# A nanobody against a HicB-like antitoxin: recognizing a mixed surface

A surface that mixes nonpolar and charged side chains makes competing demands on a binder, which must shelter the former from water without stranding the latter. Such a site, made of helices and a neighboring strand, was presented by a bacterial HicB-like antitoxin domain protein. All structures, gains and losses described here came from computation, not from measurements of binding.

Target sequence: MGRRSLTVKKIRKTRRFTVVLERDEDGSYVASIPALAGCHTQGRSVDQAMRRIREAAELWLEVHRERRGGSLPTFDLVGVQQLDLPA

Starting nanobody: EVQLVESGGGLVQAGGSLRLFCAASGFTLSDGPTAWLRQAPGKRREWVALIASDGGTNYADSVKDRFTISRDNAKNTVSLQMNSLKPEDTAIYFCARSMGRGRALWGQGTQVTVSS

Backbone model:
């Protein structure tokens, strides 16, 4: 069986990020990605907030591609809990 | 040929104001998000502000209520109004814009120096 040089398909890696959606007191939706420091946005609807956070996250990853000594940490979502605390 | 050019940097006293501009040529800024970032000497590059393709904005906590990002679609520019400047705001400021397919276009940066 002769060896042939095959064109290897480049598999695009997809990275999963948790988006946290919260509704503030004025009814706006705030979307944030905990793994991406400072990556948050808001919208008047869930759909708008999700579109905006997708754009922001894509740009965030582009502008932080330069190494800071390593890759982004990876976290698997286990759950979300709400705590009632005295404030 | 696509290009982003920052301008408006300079030396300003603490408490003062400065307006930065990011001008685009060869493409339409409003078709994607634009961000301002900054990098002080010896520090990591810091996210400052973003304007989404549809005009929504967000800000880093450290500049919230002092800085305003805006876009002028007729001039194809994004600007950053910086008020109540502090010495900690001293940095090279960059605008960056997503071009799709995992690529960002960067300007060369404009120096902002805030003296005490």
């Amino acid at each position: 069986m002769g060896r042939r040089s095959l064109t290897v398909k480049k598999i695009r890696k997809t990275r999963r990020f948790t988006v946290v959606l919260e509704r503030d007191e004025d009814g706006s939706y705030v979307a944030s990605i905990p793994a991406l420091a400072g990556c948050h946005t808001q919208g008047r609807s869930v759909d708008q907030a999700m579109r905006r956070i997708r754009e922001a996250a894509e740009l965030w990853l582009e502008v932080h591609r330069e190494r800071r000594g390593g890759s982004l940490p990876t976290f698997d979502l286990v759950g979300v809990q709400q705590l009632d605390l005295p404030a | 040929e696509v290009q982003l050019v920052e301008s408006g940097g300079g030396l300003v006293q603490a408490g003062g104001s400065l307006r930065l501009f990011c001008a685009a040529s060869g493409f339409t800024l409003s078709d994607g998000p634009t961000a301002w970032l900054r990098q002080a000497p010896g520090k990591r590059r810091e996210w400052v502000a973003l304007i989404a393709s549809d005009g929504g904005t967000n800000y880093a906590d450290s500049v919230k209520d002092r800085f305003t990002i805006s876009r002028d679609n007729a001039k194809n520019t994004v600007s950053l109004q910086m008020n109540s400047l502090k010495p900690e705001d001293t940095a090279i400021y960059f605008c960056a814009r997503s071009m799709g397919r995992g690529r960002a276009l960067w300007g060369q940066g404009t120096q902002v120096t805030v003296s005490s």

Residues are numbered sequentially along each chain, without an antibody numbering scheme. Every change was made in the nanobody, on the best design so far.

In the starting model, nanobody framework residues L37, W47 and W106 met the target's nonpolar patch around W60 and V63, while P33 of CDR1 rested on target E55 and L59. CDR2 reached target H40, R52 and E55, and CDR3 lay by target E62 and R65.

## The charged rim and the helix face

Trial 1 made the CDR3 change G102D and left the prediction essentially unchanged. The glycine's backbone had hydrogen-bonded to target R65, whereas the aspartate sat near the like charge of target E62. Nanobody A35 and L37 also lost contact with target L59 and V63, so the contacts did not explain the even result. The change was not kept.

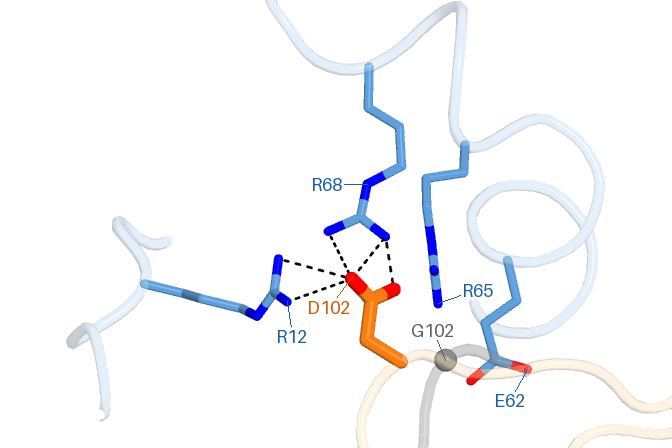
G102D near target R12, E62 and R65, with the old side chain gray, the new one orange and target residues blue. Throughout, dashed lines are the polar contacts of just the one model drawn; the description keeps to bonds found in a majority of the models.

In trial 2, D54E and T57P in CDR2 gave a predicted loss. D54 had formed a salt bridge with target R52, and T57 had grazed target T41. The variant could not be placed reliably. Glutamate may have overreached the arginine, or proline may have distorted the backbone beside the target strand.

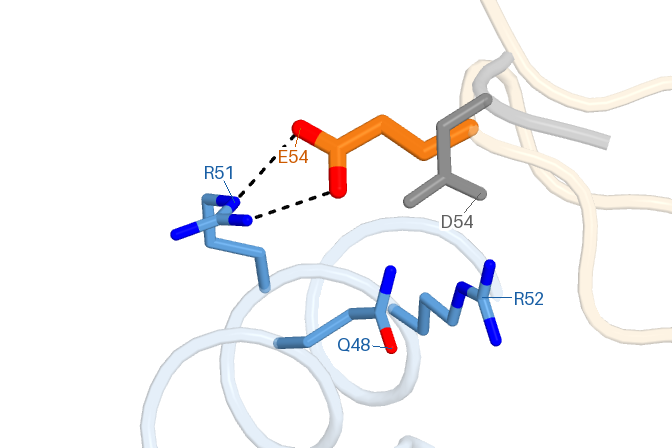
D54E with target Q48, R51 and R52.

Trial 3 combined P33N in CDR1 with R97P in CDR3, and the predicted loss was large. P33 had lain against target E55 and L59, which R97 only brushed. No dependable binding geometry emerged. Asparagine is a poor partner for leucine, and proline could have disturbed the base of CDR3, but their effects were not separated.

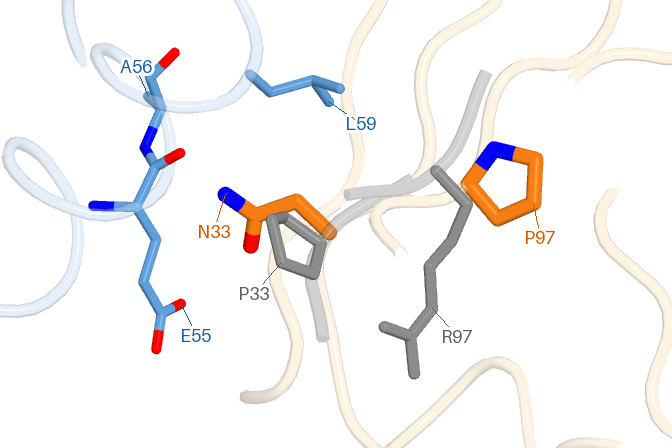
P33N and R97P with target E55, A56 and L59.

The change in trial 4, A96V at the base of CDR3, produced a predicted gain. Alanine had scarcely reached target L59 and V63; valine pressed against both, probably filling spare room with its extra methyl groups. Nanobody W106 also gained a hydrogen bond to target E66, although A35 lost its contact with target L59. This became the best design so far.

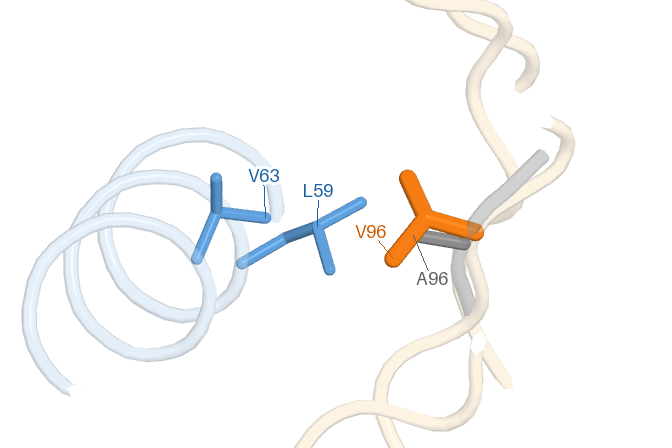
A96V with target L59 and V63.

## The loops around the helix

Trial 5 tested R101G in CDR3, with no appreciable predicted change. The arginine had only skimmed target E62, and the glycine only skimmed target R12. The long, charged side chain apparently contributed little here, and the best design so far stayed as it was.

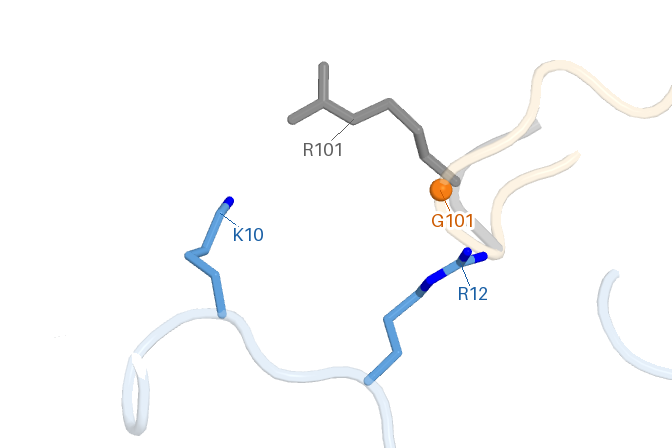
R101G near target K10 and R12.

Trial 6 paired P33G with G100E and brought a large predicted loss. Glycine at 33 kept only a faint touch on target E55 and L59, where the proline ring had rested. In CDR3, G100 had been marginally in contact with target E62, and glutamate found no stable partner. Lost packing, a looser CDR1 or an added charge near an acidic surface could each have contributed.

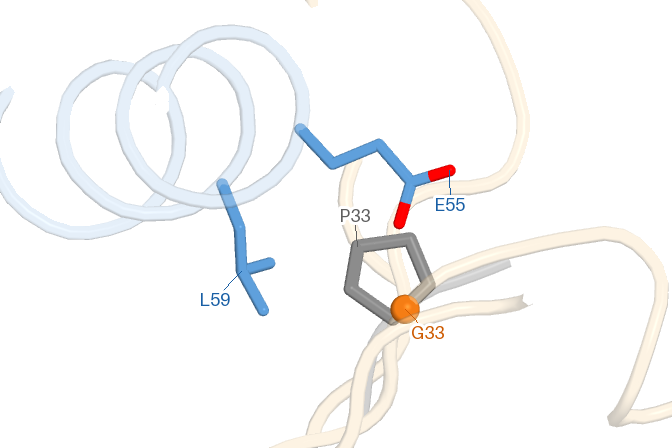
P33G with target E55 and L59.

With S53G and R101Y, trial 7 registered a predicted loss. Serine had hydrogen-bonded to target E55 through both backbone and side chain; glycine kept only the backbone bond. Tyrosine at 101 gave up the arginine's light contact with target E62 and made no lasting one of its own. The missing hydroxyl at 53 was a plausible cause, though not an isolated one.

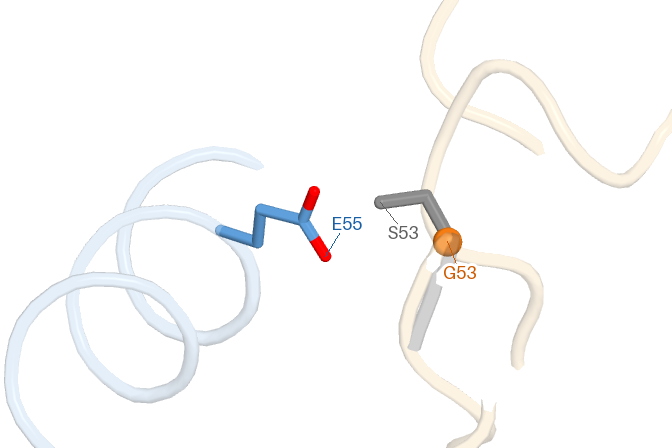
S53G with target E55.

Trial 8 introduced P33F and A104Y, for a large predicted loss. P33 had sat against target E55 and L59, and the backbone of A104 in CDR3 had hydrogen-bonded to target E66. The variant had no trustworthy placement. Aromatic rings may simply have been too bulky where these loops ran close to the helix.

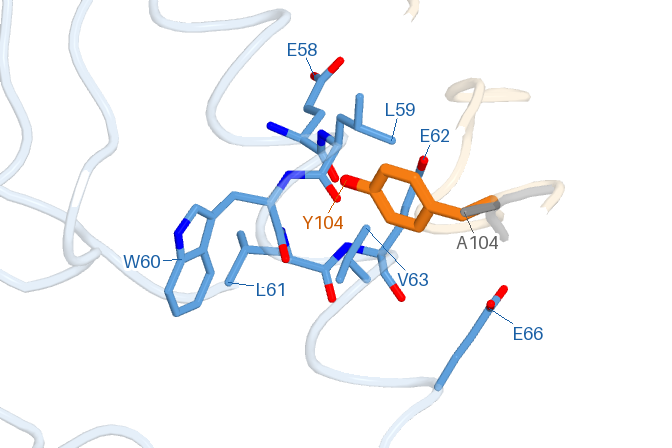
A104Y laid onto the earlier design's pose, with target residues including L59, E62, V63 and E66.

A large predicted loss followed G56Q and V96I in trial 9. G56 of CDR2 had lightly touched target R52, while V96 had fitted against target L59 and V63. The modelled complex became too uncertain to read. Isoleucine may have overfilled the space, or the CDR2 turn may have needed the backbone freedom of glycine.

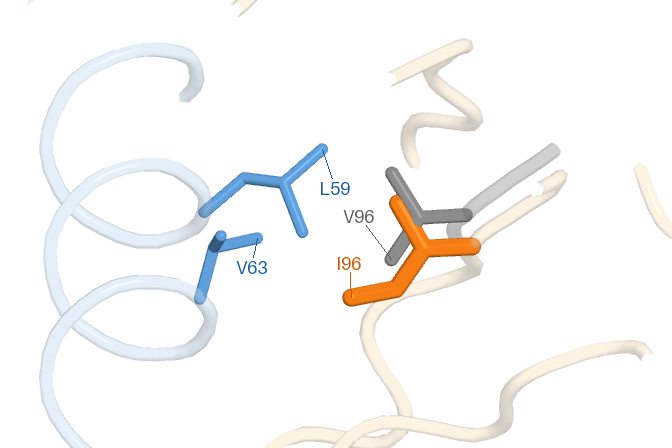
V96I with target L59 and V63.

In trial 10, G102D together with A104P yielded a predicted gain, and both were carried forward. G102 had been only loosely against target E62 and R65; the aspartate now formed a salt bridge with target R12. Proline exchanged the alanine's backbone bond to target E66 for packing against target E62, V63 and E66.

Alone, on the starting design, G102D had been neutral and had sat near a like charge. Proline's rigid ring may have steered it toward a better partner, although V96 had also arrived in the meantime.

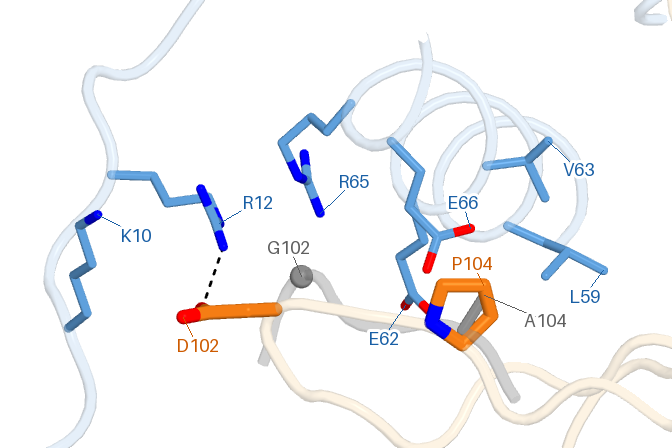
A104P and G102D with target residues including R12, E62, V63 and E66.

## CDR2, CDR3 and the strand edge

Trial 11 placed L50W and S53Y in CDR2, at a large predicted loss. L50 had rested on the small target residue A56, and S53 had hydrogen-bonded to target E55. In the variant, the nanobody bound in a different orientation. Tryptophan hydrogen-bonded to the backbone of target G38 and lay against it and target L59, W60 and V63, while tyrosine moved to target H40, T41 and Q42. The rings probably did not fit the original arrangement, and their new contacts did not make up for leaving it.

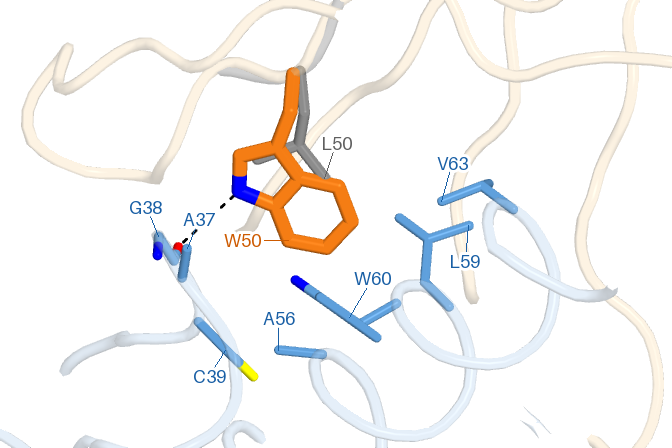
L50W, with the old binder laid onto the new pose, near target residues including G38, A56, L59, W60 and V63.

N58S and R101G, the changes of trial 12, gave a predicted gain and were both retained. Serine preserved the asparagine's contact with target H40, including the hydrogen bond to its backbone, and also settled against target T41. Glycine replaced the arginine's glancing contacts with target E62 and R65 by a backbone hydrogen bond to R65. Shorter side chains may have let both loops approach more closely. R101G had been neutral in trial 5, but CDR3 had since changed, so the gain could not be assigned to serine alone.

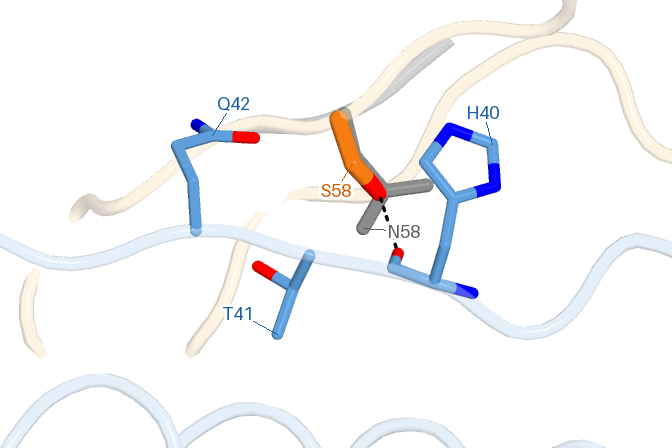
N58S with target H40, T41 and Q42.

Trial 13, carrying G56S and V96T, showed a large predicted loss. Serine turned a marginal contact with target R52 into packing and a hydrogen bond, and threonine still met target L59 as valine had. However, nanobody T57 lost its backbone hydrogen bond to target Q42. Serine may have shifted CDR2 away from the strand, or threonine's hydroxyl may have been costly to bury beside leucine.

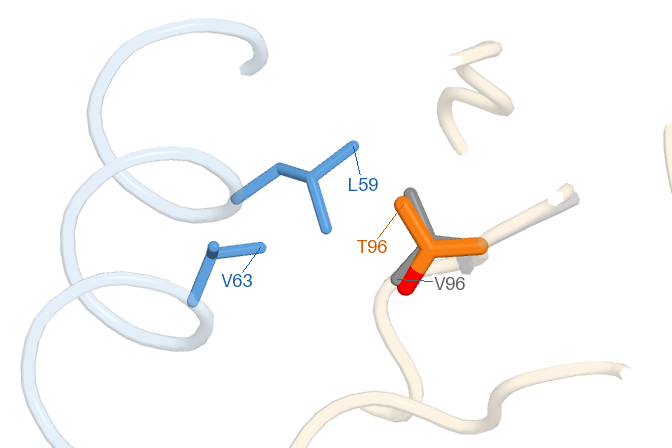
V96T with target L59 and V63.

## Side chains along the helices

Trial 14 joined A52V in CDR2 to R103Y in CDR3, and the outcome was a predicted gain. Nanobody A52 had hardly reached target R52 and E55, but valine lay against both. R103 had skirted target E62 and E66, whereas tyrosine rested on target R65 and E66. Long charged side chains have hydrocarbon stems, which probably gave both new residues a surface to cover. Nanobody M99 lost a backbone hydrogen bond to target E62, but the pair entered the best design so far.

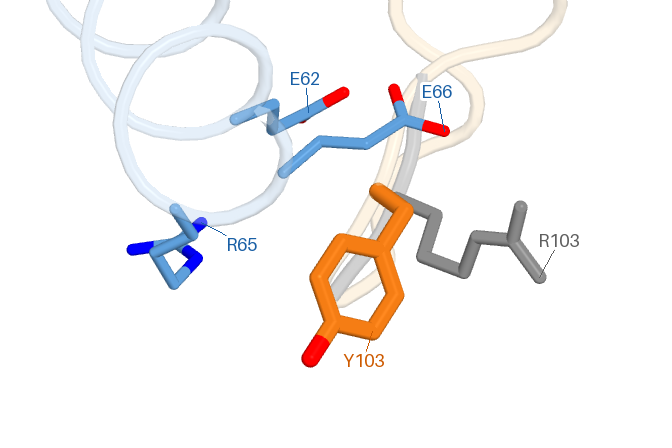
R103Y with target E62, R65 and E66.

In trial 15, the nanobody change V52R caused a large predicted loss. Valine had nestled against target R52 and E55; with arginine, no credible complex was modelled. Although arginine might have paired with target E55, its length and the like charge of target R52 probably counted for more.

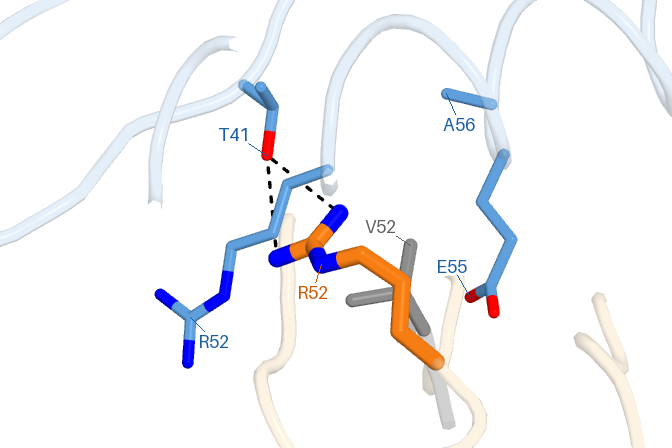
Nanobody V52R with target T41, R52, E55 and A56.

Trial 16 made the CDR3 change P104S and incurred a predicted loss. Proline had been seated against target E62 and V63, while serine merely grazed target L59 and E62. Nanobody Y103 lost its hold on target R65 and E66, and D102 gained packing and a salt bridge with target R65 but came close to acidic E62. These shifts suggested that proline both supplied contact and positioned its neighbors.

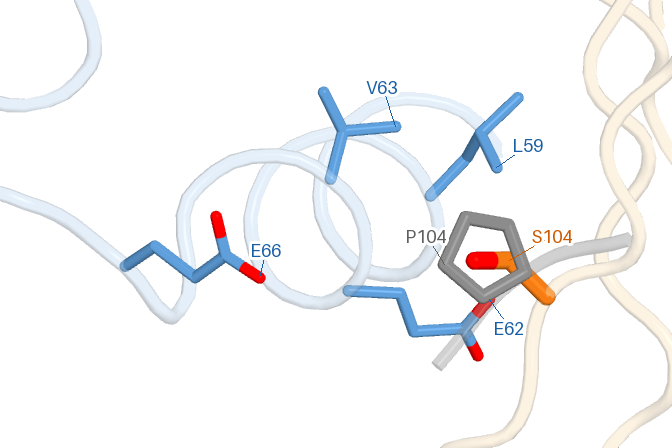
P104S with target L59, E62, V63 and E66.

For trial 17, the nanobody change was V52Y and the result a predicted loss. Tyrosine kept the valine's contacts with target R52 and E55, added target A56 and T41, and hydrogen-bonded to T41. Elsewhere, nanobody P33 came off target L59, D54 stopped packing against target R52, and T57 lost its backbone bond to target Q42. The ring seemed to win its own contacts by displacing those around it.

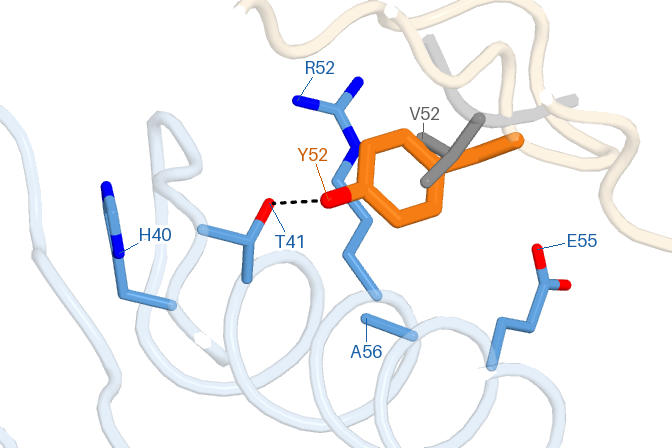
Nanobody V52Y with target H40, T41, R52, E55 and A56.

## The whole interface

The best design overall was that of trial 14, which carried A52V, N58S, A96V, R101G, G102D, R103Y and A104P. It represented a large predicted gain over the start, and its interface was modelled with confidence.

Final nanobody: EVQLVESGGGLVQAGGSLRLFCAASGFTLSDGPTAWLRQAPGKRREWVALIVSDGGTSYADSVKDRFTISRDNAKNTVSLQMNSLKPEDTAIYFCVRSMGGDYPLWGQGTQVTVSS

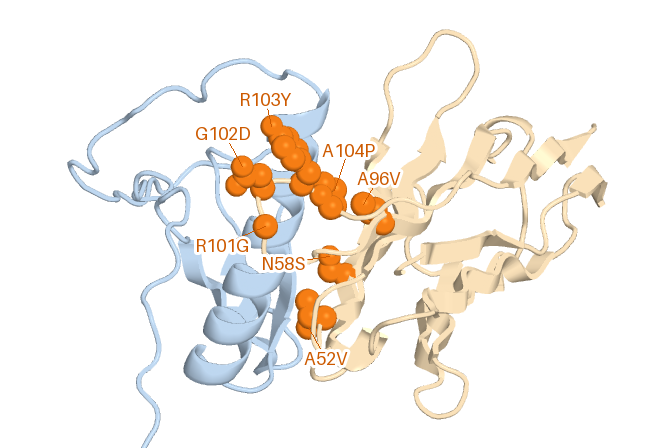
The final complex, with the target pale blue, the nanobody pale orange and side chains that differ from the start as orange spheres.

The predictions favored compact nonpolar side chains along the target's helix face: valine at nanobody position 96 against target L59, valine at 52 against target R52 and E55, and proline at 104 against target E62 and V63. Nanobody P33, W47, L50 and W106 completed this cover, although the last two tryptophans mentioned were never varied.

Around that core, the favored design used short polar groups: nanobody S53 for target E55, D54 for target R52, S58 for the backbone of target H40, and D102 for target R12. The backbones of nanobody T57 and Y59 held the target strand, G101 left CDR3 unencumbered, and Y103 covered target R65 and E66. Most of these preferences rested on paired changes.

The predictions argued most directly against arginine or tyrosine at nanobody position 52 and serine at 104. Less certainly, they discouraged replacing P33, G56, S53 or V96, and putting aromatic rings at 50 or 104. Overall, they favored filling small gaps while leaving the surrounding hydrogen bonds and packing in place.